# Side-chain replacements in a nanobody against a hemerythrin-like domain-containing protein

The target was a hemerythrin-like domain-containing protein from Actinomycetes.

Target sequence: MTETPIDVVDELTADHRAALELLDEVIFSSDPQHRRDTVNTAIAEVVRHTVAEKVYLHPSMQSHLPDGDEAVQHDIAEHALLEQVMKDLGQVEVRDPEFHRLVEAMRKALREHAEHQEHHRFPHLREHVPAEELARLHAQVTHAKQAAPTRPHRDAPHAEPLHKTVDPGAGMVDRLRERLTARAHDDIDPEAIDQP

Starting nanobody, numbered sequentially along the chain: EVQLVESGGGLVQPGRSLTLSCAASGFSISDFSMTWYRQAPGKQRELVAFIGTVRIYYADSVKGRFTISRDNAKNSIYLQMNSLRPEDTALYYCAAIDQTPPGPDDPQRYWGQGTQVTVSS

Predicted structure:
């Protein structure tokens, strides 16, 4: 009986599924409050996911992949496309016909990102990155997510969902990214932050 | 050939239970988001329950009374409906959403034909 340990690839793959399912839920819902809250949850999950890739995964890609710099640039471009759609979603009301189109656009962009990573990037990572490092990255990402939950969880049922910790609307994506990025850098190098 | 076929509807008295089934063919449900919808005459279509690979959602009107489940081996989803009320009377149908290839096209959606549930004395 042999089991492969859970690693950062498994965790990031699960992020793709969770975010896509939230968008499917929005598409199926007719309740405006449910649609707005679920879209905001999905945005928070995607921003948390892309920050985790930027902070933890991209340095490992640059260190281990033969095409690491090119791979990182490709991921950055995909993140920028996702972020623009999410910013546009923050500017439209749920009842606006444009809201449905933007949800579909976000779903499409996220699906394209997920397909590329799961079918090309992630197998490449497992081929070139030591399994011990992939497991260590998993632990780092899990720790960061526990500090920034996107929804109530049985392990932390009273934690405030991430999207509610910032003002909603057009600036929500940038505020989430900045907050999550600053927290992640604190975790990696806490002494560098307050040096005069 | 892609199909979603619902079954298990019928006439029941208030307070009783029914189990609806939705059998899929022509695709595997294991990677799909699946739903139960209902629509009463003259009313808007209502999402009843959603089940993904990691998430479950219930409309407030059915929480605690209805349970959605998935059996990938039988390629089917189910809706266990307990404590039925006259307000639950509707055509119930399942739907699935397929993730389409990259492009501007809408994602593919599959719809069943529905099964009637009538809750009456």

All structures and effects on binding came from a structure prediction model, so they are presumably fair estimates, but none was measured.

## D to S at position 98

Replacing D with S at position 98, in the binder's CDR3, raised the predicted affinity. D98 had only grazed target R107, whereas S98 formed a backbone hydrogen bond with it. Because the bond involved the backbone, the smaller, neutral residue may have helped by letting the loop settle against the target helix. Binder R55 also gained packing against target E21. S98 was carried forward.

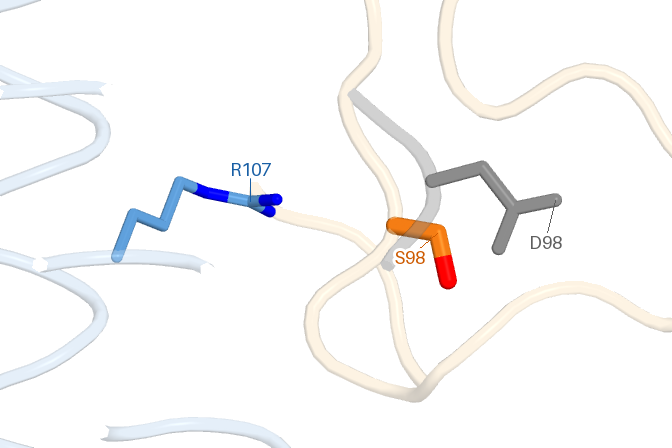
D to S at position 98, with the old side chain in gray, the new one in orange and target R107 in blue. Only one of the repeated predictions is pictured each time, with dashes for its possible hydrogen bonds; a bond that most other predictions lack is treated as absent in the text.

## Y to T at position 57

The design with Y to T at position 57, in CDR2, ranked about level with the best design so far. Y57 had rested against target E25 and H34. T57 gave up H34 but stayed against E25 and added a hydrogen bond to it, which may have offset the loss of the ring. Y57 was kept.

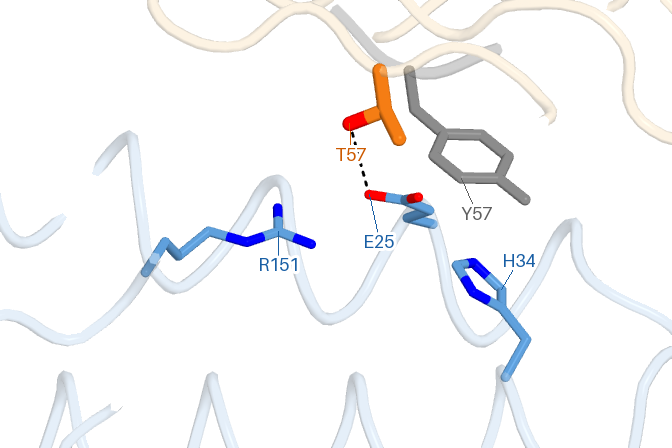
Y to T at position 57, shown with target E25, H34 and R151.

## T to V at position 53

Computed binding hardly moved with T to V at position 53, in CDR2. T53 had hydrogen-bonded to target E21 through both backbone and side chain. Valine, similar in shape but without a hydroxyl, preserved only the backbone bond, suggesting that the hydroxyl added little. The replacement was not adopted.

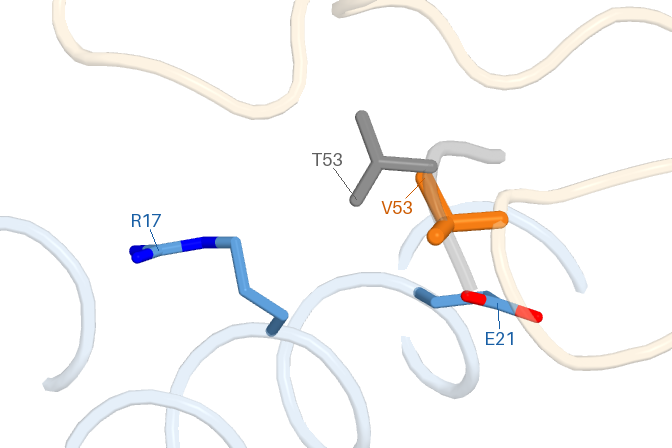
T to V at position 53, beside target R17 and E21.

## S to R at position 33

Predicted affinity fell sharply with S to R at position 33, in CDR1. S33 had lain against target D24 and hydrogen-bonded to it. The new design could not be placed reliably on the target, so its contacts were unknown. Although arginine can pair with aspartate, it was probably too large for the space that serine occupied. S33 stayed.

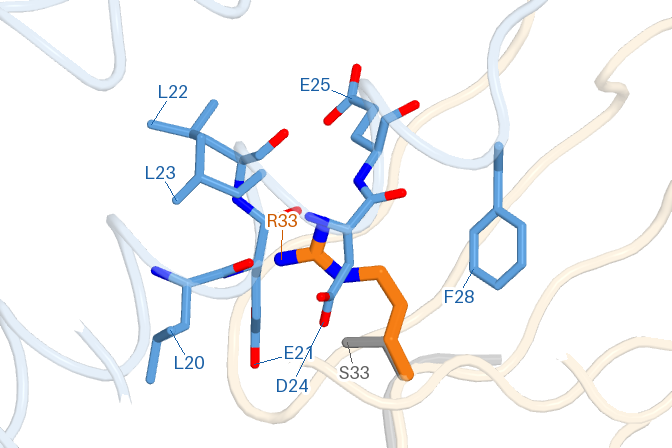
S to R at position 33, with the variant laid onto the earlier pose among target residues including E21, D24 and F28.

## P to G at position 102

P to G at position 102, in CDR3, left the ranking essentially unchanged. Both residues made only glancing contact with target R111, and binder R55 lost its packing against target E21 at no evident cost. The rigidity of proline seemed to matter little at this edge of the interface. P102 was retained.

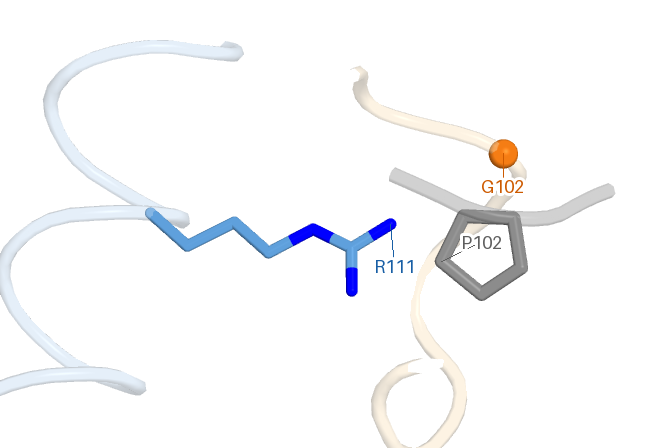
P to G at position 102 near target R111, with the old binder laid onto the new pose.

## R to A at position 55

With R to A at position 55, in CDR2, the design ranked far lower than the best design so far. R55 had formed a salt bridge with target E25, packed against E21 and L22, and made a backbone hydrogen bond to E21. No dependable binding arrangement emerged with alanine. The reach and charge of arginine probably outweighed any repulsion from nearby target R151, and R55 was kept.

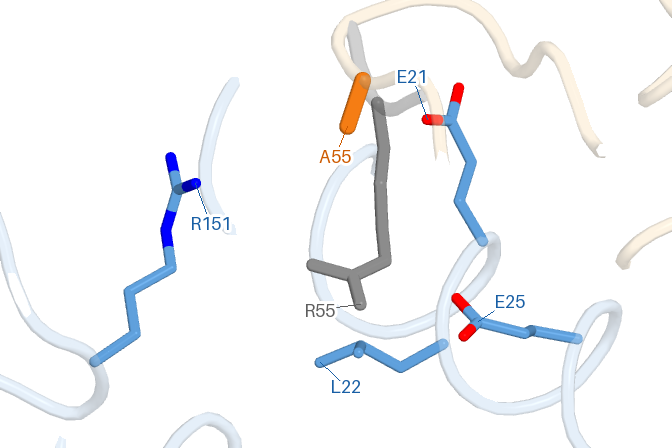
R to A at position 55, with the variant laid onto the earlier pose beside target E21, L22, E25 and R151.

## I to L at position 97

Computed binding went up with I to L at position 97, in CDR3. In the best design so far, I97 had packed against target D24, F28 and R107. L97 retained these and also reached I27, a contact that isoleucine had made in the starting design. Branching farther from the backbone may have suited this partly hydrophobic patch. Although binder R109 lost its salt bridge with target E104, L97 was carried forward alongside S98.

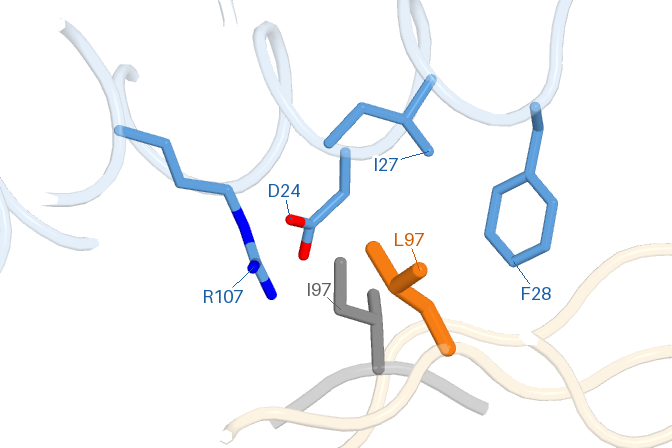
I to L at position 97, shown with target D24, I27, F28 and R107.

## T to D at position 53

Predicted affinity was about the same after T to D at position 53. The side-chain hydrogen bond to target E21 disappeared, and D53 put a negative charge near that glutamate, yet the backbone bond persisted. As with valine, the result suggested that this position worked mainly through its backbone. T53 remained.

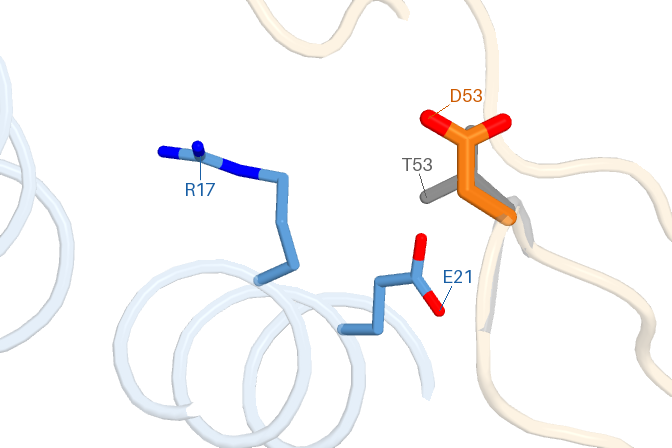
T to D at position 53, beside target R17 and E21.

## R to D at position 55

R to D at position 55 sent computed binding steeply down. Arginine had engaged target E21, L22 and E25, whereas the position of the new design on the target was uncertain. Aspartate would be expected to repel both glutamates. Since neutral alanine had also ranked far lower, however, losing the long, positive side chain was the likelier shared cause. The replacement was dropped.

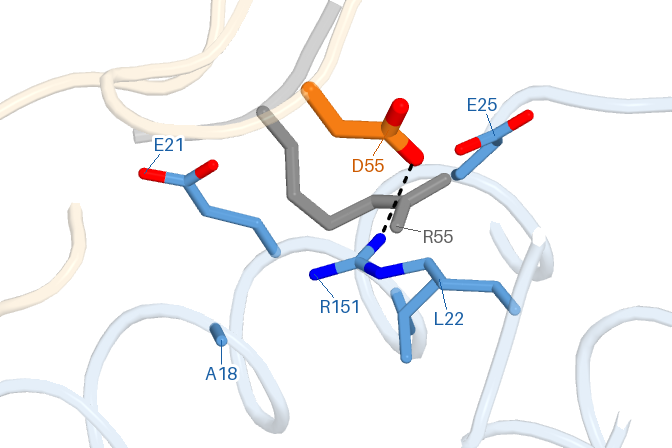
R to D at position 55, shown with target A18, E21, L22, E25 and R151.

## V to W at position 54

The design carrying V to W at position 54, in CDR2, had a much lower predicted affinity. V54 had nestled against target R17 and A18. W54 lay against R17 and E21 instead, keeping the backbone hydrogen bond to E21, while binder framework residue R45 lost its backbone hydrogen bond to target S30. That second change suggested that the bulky ring shifted how the whole nanobody sat. V54 was kept.

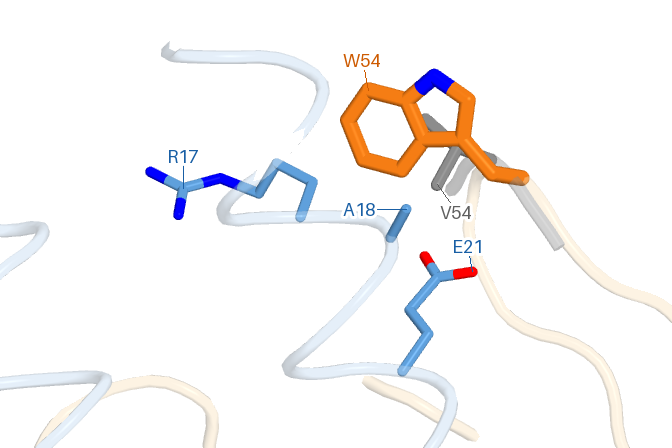
V to W at position 54, next to target R17, A18 and E21.

## Q to E at position 99

Predicted affinity fell with Q to E at position 99, in CDR3. Q99 had made a backbone hydrogen bond to target R111, but E99 held no consistent contact with the target. The two side chains are nearly the same size, so the added charge was the probable cause, perhaps through repulsion from target E21 and D24. Q99 stayed.

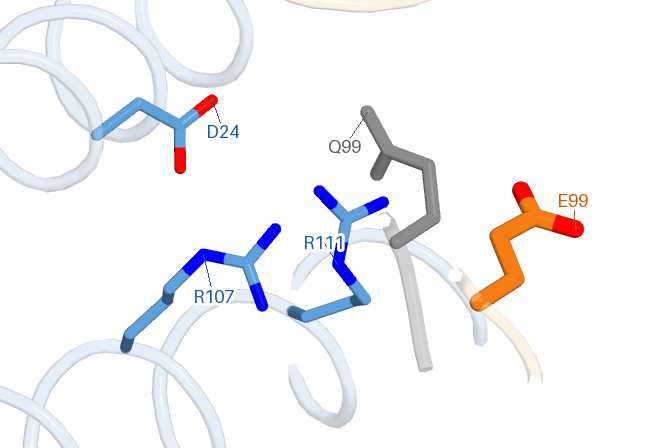
Q to E at position 99, shown with target D24, R107 and R111.

## Q to L at position 99

Q to L at position 99 ranked roughly even with the best design so far. L99 exchanged the backbone hydrogen bond to target R111 for packing against target E21. Meanwhile, binder S98 gained a backbone hydrogen bond to R111, binder Q108 also hydrogen-bonded to it, and binder R109 regained its salt bridge with target E104. The contacts did not explain why these additions brought no net gain. Leucine was not adopted.

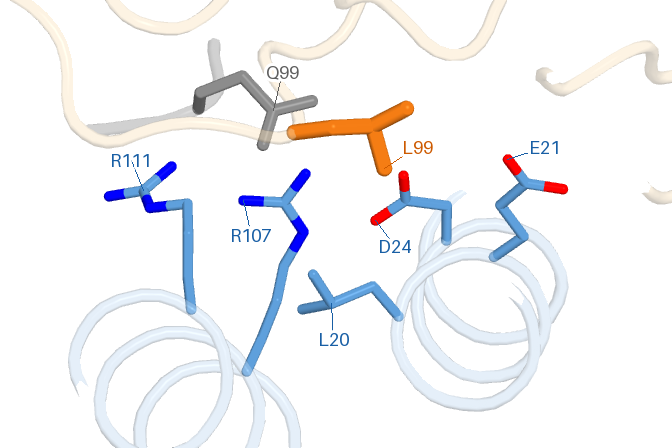
Q to L at position 99 among target L20, E21, D24, R107 and R111, with the old binder laid onto the new pose.

## Q to M at position 108

Computed binding held steady with Q to M at position 108, in CDR3. Q108 had merely brushed target E104, and M108 was similarly loose against target R107. Neither neutral side chain appeared to contribute much, and the best design so far was unchanged.

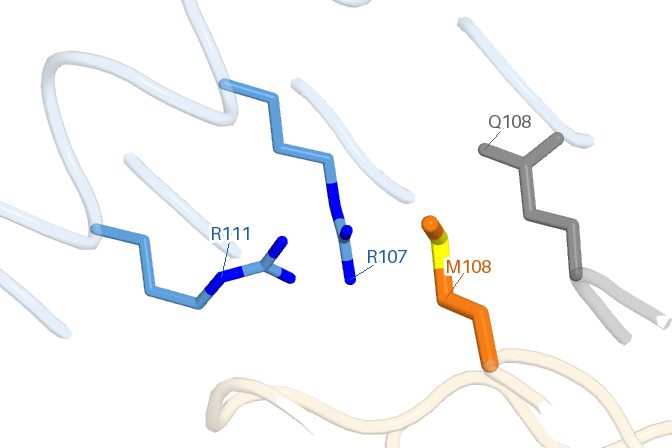
Q to M at position 108 near target R107 and R111, with the old binder laid onto the new pose.

## Q to F at position 99

After Q to F at position 99, the design ranked far lower. F99 lost the backbone hydrogen bond to target R111 and only skimmed D24, R107 and R111. The backbone bond between binder R45 and target S30 also disappeared. Leucine had been tolerated, so the size and rigidity of the ring were more plausible causes than hydrophobicity. Q99 was retained.

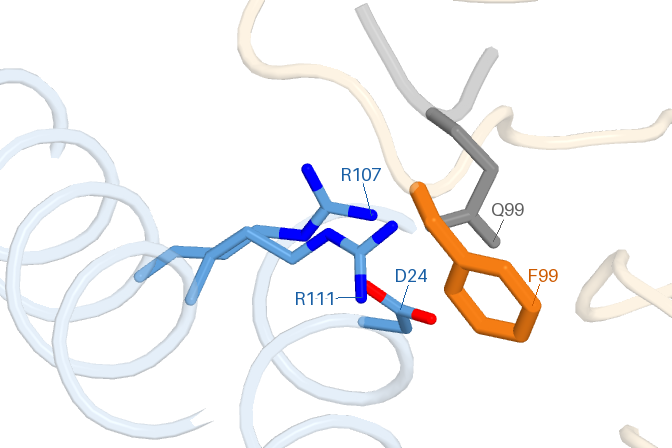
Q to F at position 99, shown with target D24, R107 and R111.

## Q to D at position 108

Predicted affinity rose with Q to D at position 108. Where glutamine had scarcely reached target E104, D108 formed salt bridges with target R107 and R111, one helical turn apart. Methionine had made little difference here, which pointed to the negative charge as the source of the gain.

Elsewhere, binder S98 added a backbone hydrogen bond to target R111, and binder R109 recovered its salt bridge with target E104 while coming close to the like charge of target R107. Packing was lost between binder F50 and target F28, and between binder V54 and target A18. D108 was carried forward.

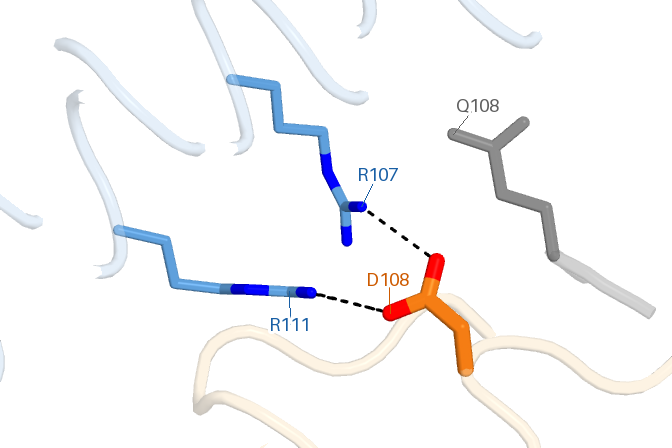
Q to D at position 108 near target R107 and R111, with the old binder laid onto the new pose.

## S98, L97 and D108 together

The best design overall combined D to S at position 98, I to L at position 97 and Q to D at position 108. It ranked far higher than the starting nanobody, and its interface was predicted with confidence.

Final sequence: EVQLVESGGGLVQPGRSLTLSCAASGFSISDFSMTWYRQAPGKQRELVAFIGTVRIYYADSVKGRFTISRDNAKNSIYLQMNSLRPEDTALYYCAALSQTPPGPDDPDRYWGQGTQVTVSS

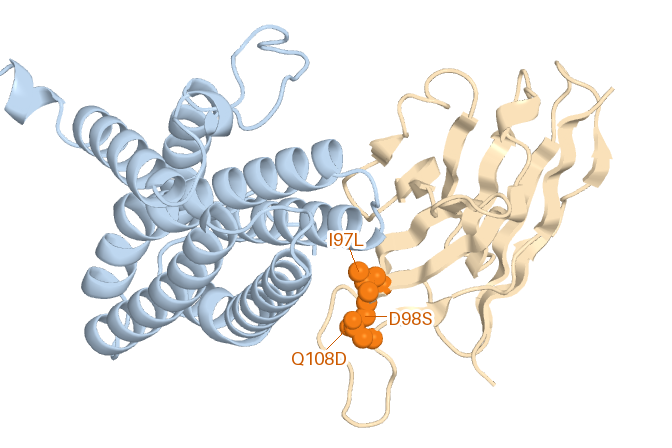
The whole final complex, with the target in pale blue, the binder in pale orange and the side chains that differ from the start as orange spheres.

## What the predictions favored

Against the target's acidic stretch of E21, D24 and E25, the predictions favored a long, positive side chain at binder position 55, a small polar one at 33 and a compact one at 54. Binder positions 53 to 55 all held target E21 through backbone hydrogen bonds.

At target I27 and F28, leucine was preferred to isoleucine at binder position 97. Binder T35, L47, A95 and W111 also surrounded F28 in the final model, although none was varied. Along the helix bearing target R107 and R111, the favored binder residues were a small, neutral serine at 98 and a negatively charged aspartate at 108.

Binder positions 53, 57 and 102 tolerated the replacements tried, and position 99 accepted glutamine or leucine. The predictions argued against losing the arginine at 55, adding bulk at 33 or 54, and placing an aromatic ring or, less severely, a negative charge at 99.